Interviewer: The target is a winged helix-turn-helix domain-containing protein from Oxalobacteraceae, possibly just one domain of it: MPTLRQDATYISFPEILSSVLENSALPALGPFEQRILRTVARAGYDKSRLSVRDLMAMRELGAAATIHSRLKSMQKKGWISLADTEDARRKQVVLTEPALRILDEVGTRIEQTSKNKCL

The starting binder is a nanobody of 126 residues: QVQLQESGGGLVMTGGSLRLSCAVSGRTLSGLSHAWFRQAPGKEREFVSGMKFYSPKTYSADSVKDRFTISRDKTKNTVYLQMNSLKPEDTAVYYCAAFRYQYFFSKFPEEDFDYWGQGTQVTVSS

How does it sit on the target?

Designer: The prediction doesn't settle on a placement, so no contacts can be assigned. Structures and outcomes here all come from computation, not experiment. Numbering runs sequentially along each chain, with no antibody scheme. Each step mutates the parent, the best binder so far, and is compared with it.

Interviewer: The first step makes Y101T and S106D in CDR3. How does predicted binding shift, if at all?

Designer: It shifts downward. The binder still has no reliable placement, and neither mutation can be singled out. Both are dropped.

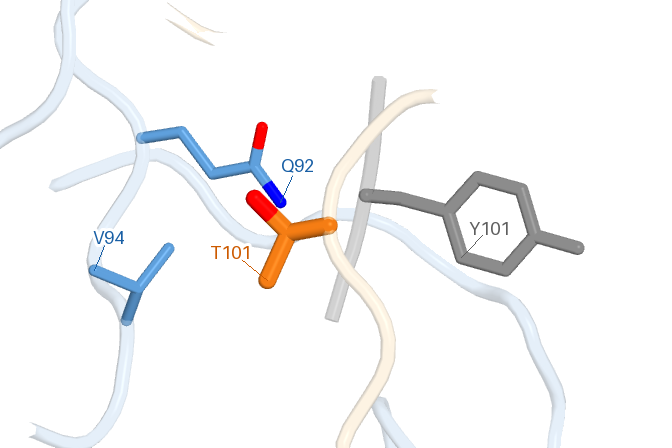
Y101T near target Gln92 and Val94, with the old binder laid onto the new pose; in close-ups the old side chain is gray, the new one orange and target residues blue. Here and below, any dashes link polar atoms that lie close in one sampled model; the discussion ignores those that don't recur across predictions.

Interviewer: Give a verdict on Y103F, also in CDR3: is the prediction tighter, looser or the same?

Designer: About the same, with the pose still unresolved. Phenylalanine is tyrosine without its hydroxyl, so that group seems to matter little here. The parent stays.

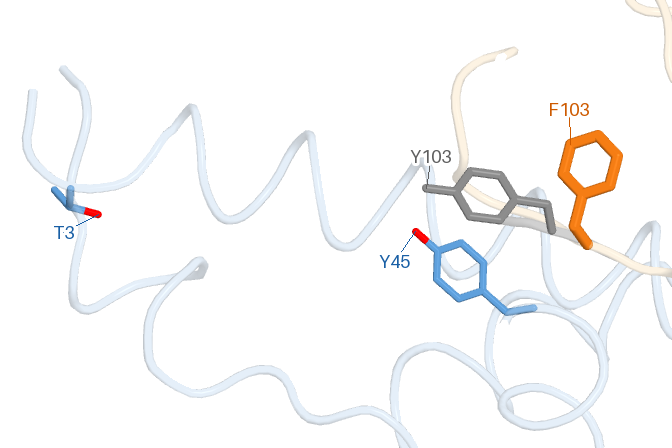
Y103F with target Thr3 and Tyr45.

Interviewer: Would you label Y101M with D114Y, both in CDR3, a predicted gain, loss or neutral?

Designer: A loss, so neither is kept. The pair removes one ring, adds another and deletes a negative charge, but without a dependable pose I can't say which matters.

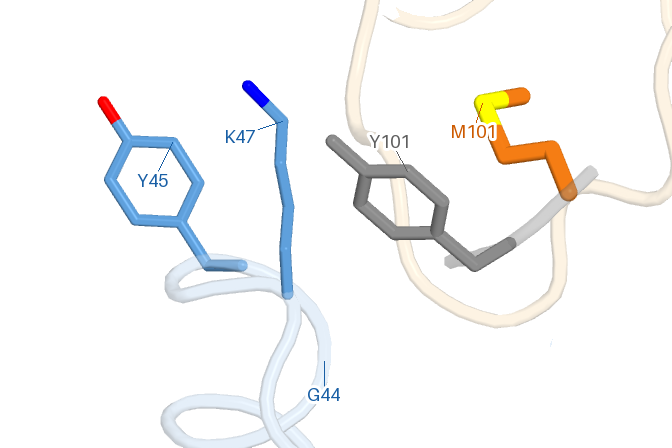
Y101M with target Gly44, Tyr45 and Lys47.

Interviewer: Tell me whether Y54N in CDR2, together with S106A in CDR3, affects modelled binding.

Designer: It seems to: binding weakens, and the parent stays. A large ring and a serine hydroxyl go at once, and there are no trustworthy contacts to separate their effects.

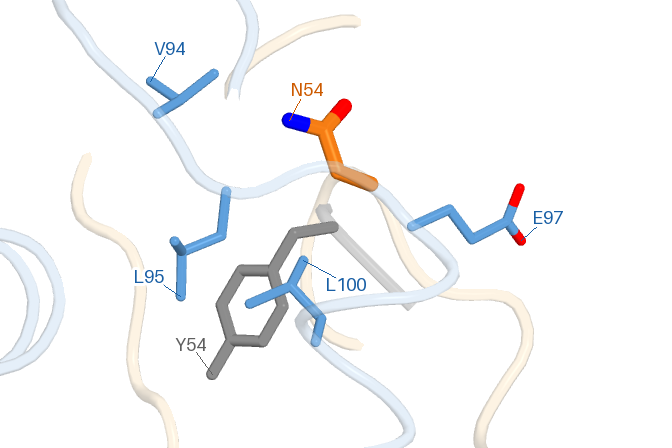
Y54N near target Val94, Leu95, Glu97 and Leu100, with the old binder laid onto the new pose.

Interviewer: Is Y54D alone expected to raise affinity?

Designer: No, it reduces predicted affinity and is dropped. The placement remains uncertain, but this isolates binder position 54. Losing the ring, adding a negative charge, or both could be responsible.

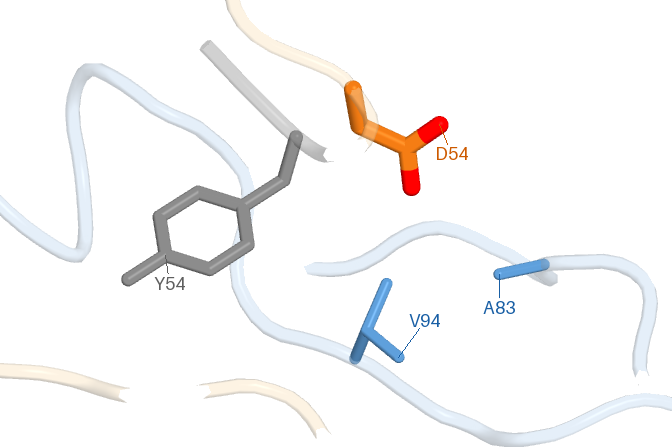
Y54D near target Ala83 and Val94, with the old binder laid onto the new pose.

Interviewer: How does computed binding shift with Q102E and Y103F, neighbours in CDR3?

Designer: Downward, again without a settled pose. Y103F alone changes little, so I suspect the new glutamate, at least in this parent. Neither goes forward.

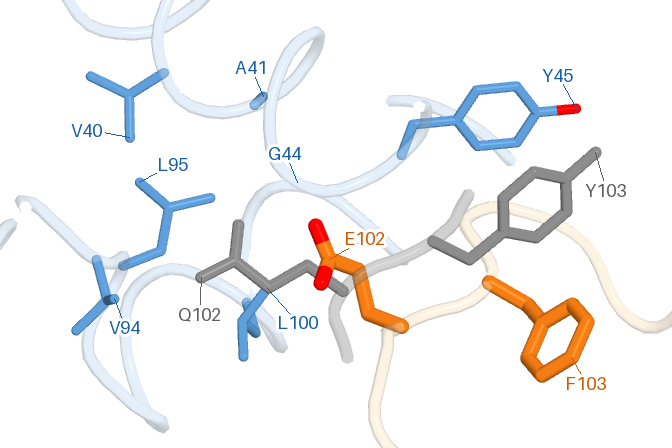
Q102E and Y103F with target residues including Ala41, Gly44, Tyr45 and Leu100.

Interviewer: And Y54V with Y101L: tighter, looser or the same in the model?

Designer: Looser, so both tyrosines stay. Aliphatic side chains keep some hydrophobic character but lack the flat ring and hydroxyl. No reliable contacts show which replacement is costly.

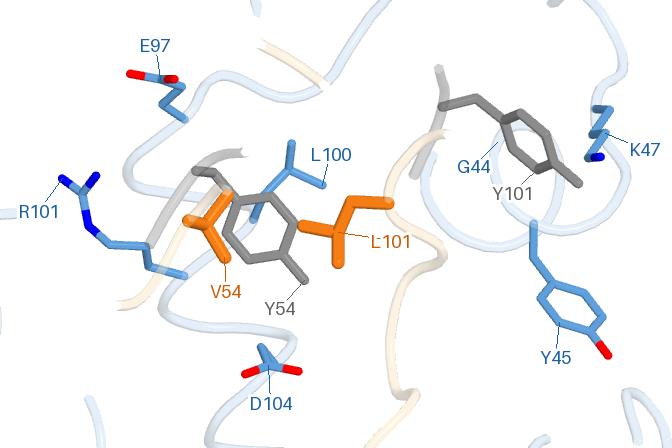
Y54V and Y101L with target residues including Tyr45, Lys47, Leu100 and Asp104.

Interviewer: F53K and Y54H change adjacent CDR2 residues. Predicted gain, loss or neutral?

Designer: Loss, with the binder still unplaced, and the parent is unchanged. Every variant so far that replaces its Tyr54 fares worse, which suggests that residue is useful, though only Y54D tests it alone.

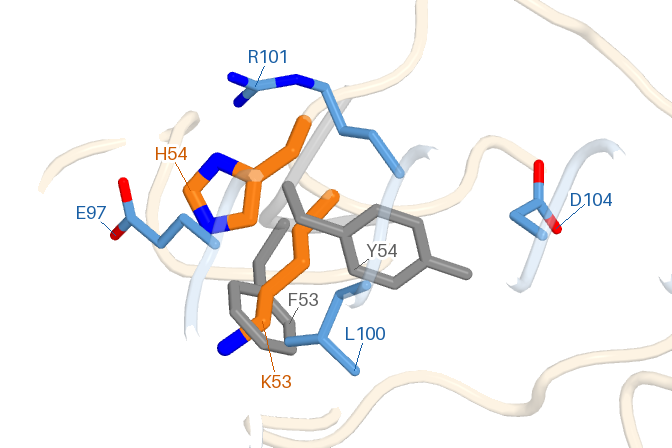
F53K and Y54H with target Glu97, Leu100, Arg101 and Asp104.

Interviewer: Do R100E and F105G in CDR3, where the parent has no assignable contacts, affect predicted binding?

Designer: They seem to: binding improves, and this becomes the parent. There is now a credible pose, in which the backbone of binder Gly105 hydrogen-bonds to target Asp104. Binder Glu100 makes no consistent contact with the target. Glycine's small size and flexibility may let the loop approach the helix, while the charge reversal could act indirectly. I can't divide the credit.

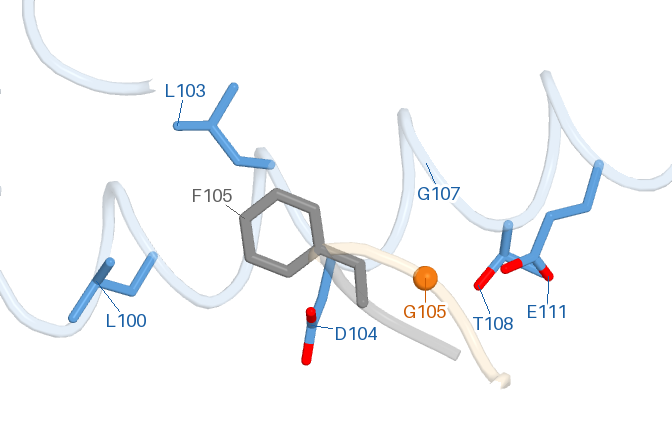
F105G with target Leu100, Leu103, Asp104, Gly107, Thr108 and Glu111.

Interviewer: Next are Y101R and K107R in CDR3. Binder Tyr101 rests against target Gly44 and Lys47, and binder Lys107 against target Glu111. Does the pair raise predicted affinity?

Designer: Yes, by a large margin, and both carry forward. Binder Arg101 hydrogen-bonds to the backbone of target Tyr45 and lies against that residue and Lys47, despite the latter's like charge. Binder Arg107 keeps the contact with target Glu111 and adds a backbone hydrogen bond to it.

Elsewhere, binder Gln102 settles against target Gly44 with a backbone-to-backbone hydrogen bond, and binder Asp112 hydrogen-bonds to target Tyr45. The loop appears better seated overall. Arginine's reach and hydrogen-bond donors may help, but neither mutation is tested alone.

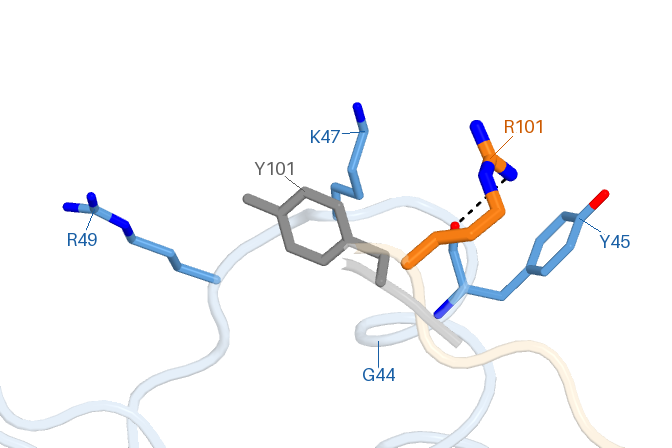
Y101R with target Gly44, Tyr45, Lys47 and Arg49.

Interviewer: Binder Tyr103 lies against target Tyr45. How does modelled binding shift with Y103Q?

Designer: It shifts upward, giving a new parent. Binder Gln103 still touches target Tyr45. Binder Arg101 gains another hydrogen bond to that tyrosine and is no longer close to the charge of target Lys47, although binder Arg107 loses its backbone bond to target Glu111. A slimmer, flexible side chain may leave its neighbours room to fit better.

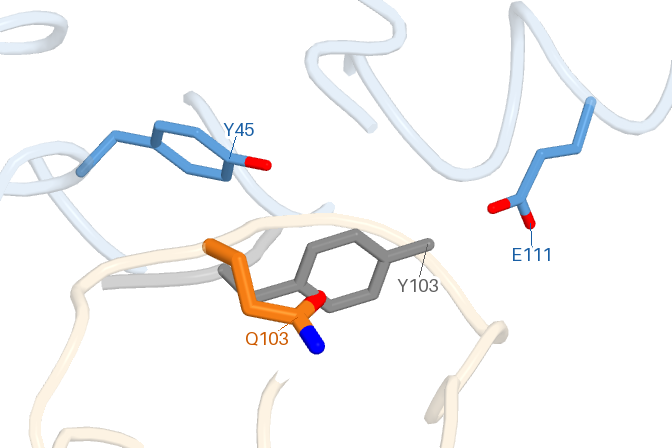
Y103Q with target Tyr45 and Glu111.

Interviewer: Now K57R in CDR2, with Q102E. Binder Lys57 forms a salt bridge with target Glu105. Binder Gln102 touches target Gly44 and Leu100 and has that backbone bond. What's the predicted verdict?

Designer: About the same, so the parent stays. Both new residues keep those contacts, plausibly because arginine preserves the charge and a backbone bond needs no particular side chain. Binder Asp112 gains contact with target Tyr45, while binder Tyr54 loses touch with target Glu97. Binder Arg101 gives up its extra hydrogen bond and nears target Lys47 again. These changes may be minor or may cancel.

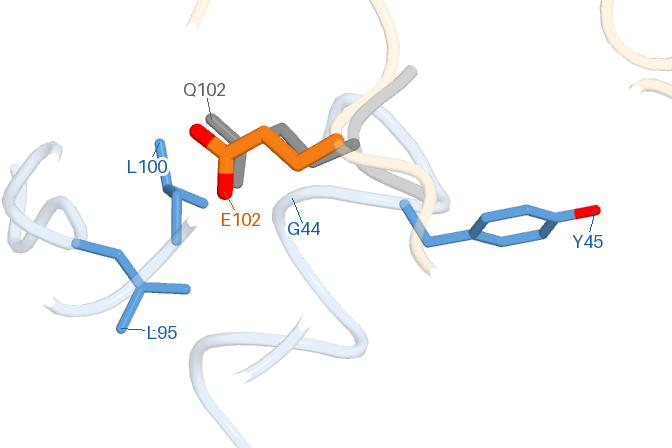
Q102E with target Gly44, Tyr45, Leu95 and Leu100.

Interviewer: Take K57R at that same salt bridge, now with P109R. Binder Pro109, in CDR3, has no lasting target contact. Gain, loss or neutral in the prediction?

Designer: A large loss, and both are dropped. The bridge survives and binder Arg109 hydrogen-bonds to target Tyr45, while binder Arg101 again loses its extra bond and approaches target Lys47. The previous step tolerates those same Arg101 changes, so the contacts don't explain the drop. It also tolerates K57R, so I suspect P109R, though it isn't isolated. Proline restricts the backbone and may hold the loop in shape.

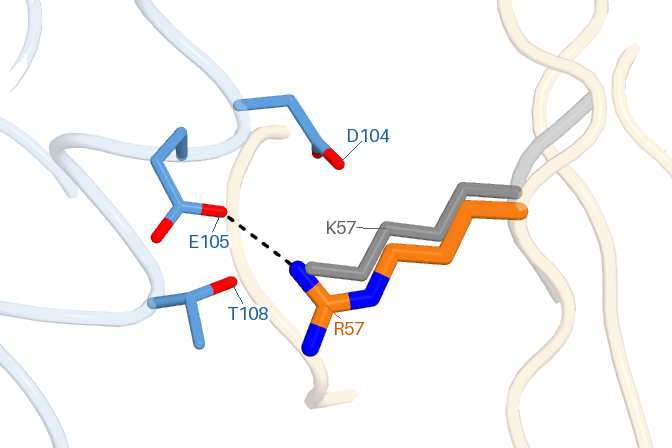
K57R with target Asp104, Glu105 and Thr108.

Interviewer: Binder Gln103 sits against target Tyr45. Does Q103F affect computed binding?

Designer: It appears to: binding weakens, so glutamine stays. Binder Phe103 touches the same tyrosine, but the earlier rearrangement reverses. Binder Arg101 loses its extra bond and nears target Lys47, and binder Arg107 regains its bond to target Glu111. Since tyrosine and phenylalanine behave alike in the starting design and each trails glutamine later, I infer that a bulky ring suits this spot less well.

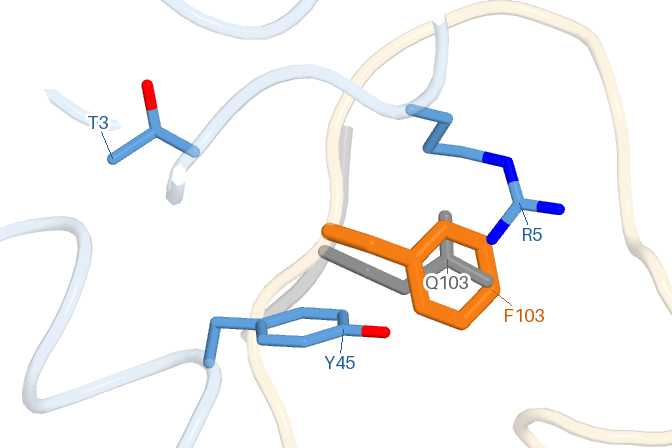
Q103F with target Thr3, Arg5 and Tyr45.

Interviewer: Binder Phe53, in CDR2, leans on target Leu100. Is F53W a predicted gain in affinity?

Designer: No, affinity is essentially unchanged, and the parent stays. Binder Trp53 keeps that contact and also reaches target Glu97. Either ring seems able to cover the leucine, and extra surface against a charged residue apparently adds little.

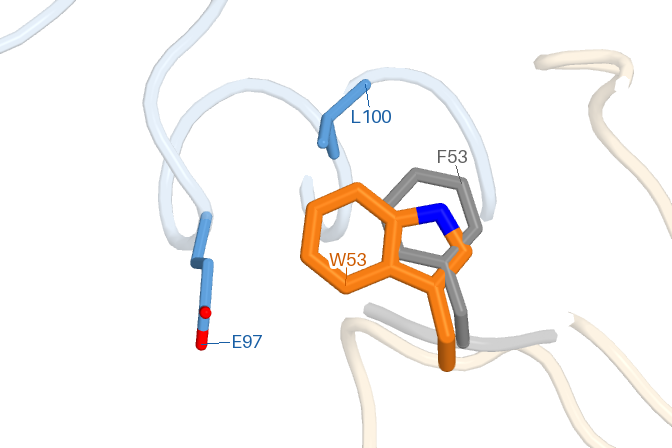
F53W with target Glu97 and Leu100.

Interviewer: Consider S55Y in CDR2 and S106E in CDR3. Binder Ser55 touches target Arg101, and binder Ser106 hydrogen-bonds to target Glu111 through both backbone and side chain. How does predicted binding shift?

Designer: Sharply downward, and the binder no longer has a reliable placement. A glutamate could repel target Glu111, and a tyrosine could crowd target Arg101. Earlier pairs containing S106D or S106A also fare worse, so losing the serine itself may matter, but it is never changed alone. Neither mutation is kept.

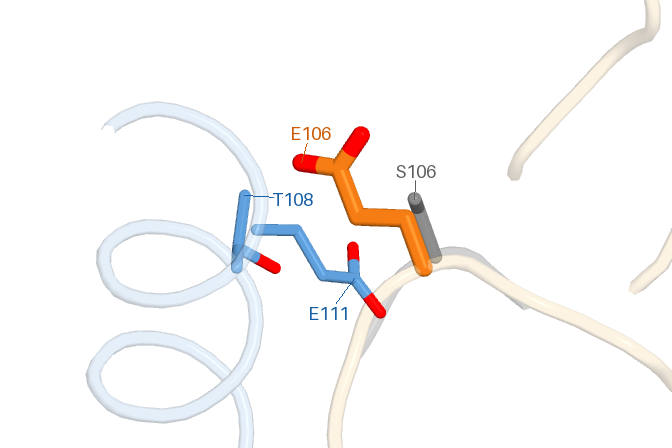
S106E near target Thr108 and Glu111, with the variant laid onto the earlier design's pose.

Interviewer: Which design comes out best overall?

Designer: The one carrying R100E, Y101R, Y103Q, F105G and K107R. It has a confidently modelled interface and is predicted to bind far better than the start.

Its sequence is: QVQLQESGGGLVMTGGSLRLSCAVSGRTLSGLSHAWFRQAPGKEREFVSGMKFYSPKTYSADSVKDRFTISRDKTKNTVYLQMNSLKPEDTAVYYCAAFERQQFGSRFPEEDFDYWGQGTQVTVSS

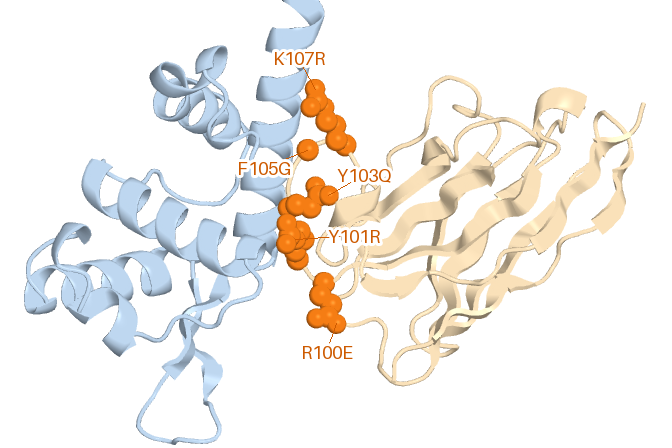
The whole final complex, with the target pale blue, the binder pale orange and side chains that differ from the start as orange spheres.

Interviewer: What does this target want from a binder?

Designer: The predictions favor covering the target helix from Glu97 to Glu111 with both hydrophobic and polar groups. Aromatic binder residues Phe53, Tyr54 and Phe104 gather around target Leu100, with tryptophan tolerated at 53. Target Asp104 takes a salt bridge from binder Lys52 and hydrogen bonds from binder Tyr54, Tyr59 and the Gly105 backbone. A positive side chain at binder position 57 pairs with target Glu105, while binder Ser106 and Arg107 meet target Glu111.

At the second patch, target Gly44, Tyr45 and Lys47, the models favor a long hydrogen-bond donor such as arginine at binder position 101, a backbone bond from 102 and glutamine at 103. Binder Asp114 supplies a salt bridge to target Lys47.

They disfavor an aromatic ring at binder position 103 and replacing binder Tyr54. On the weaker evidence of paired mutations, they also favor keeping the binder's Glu100 and Gly105 together, leaving its Pro109 alone, and avoiding bulk at 55 or an acid at 106.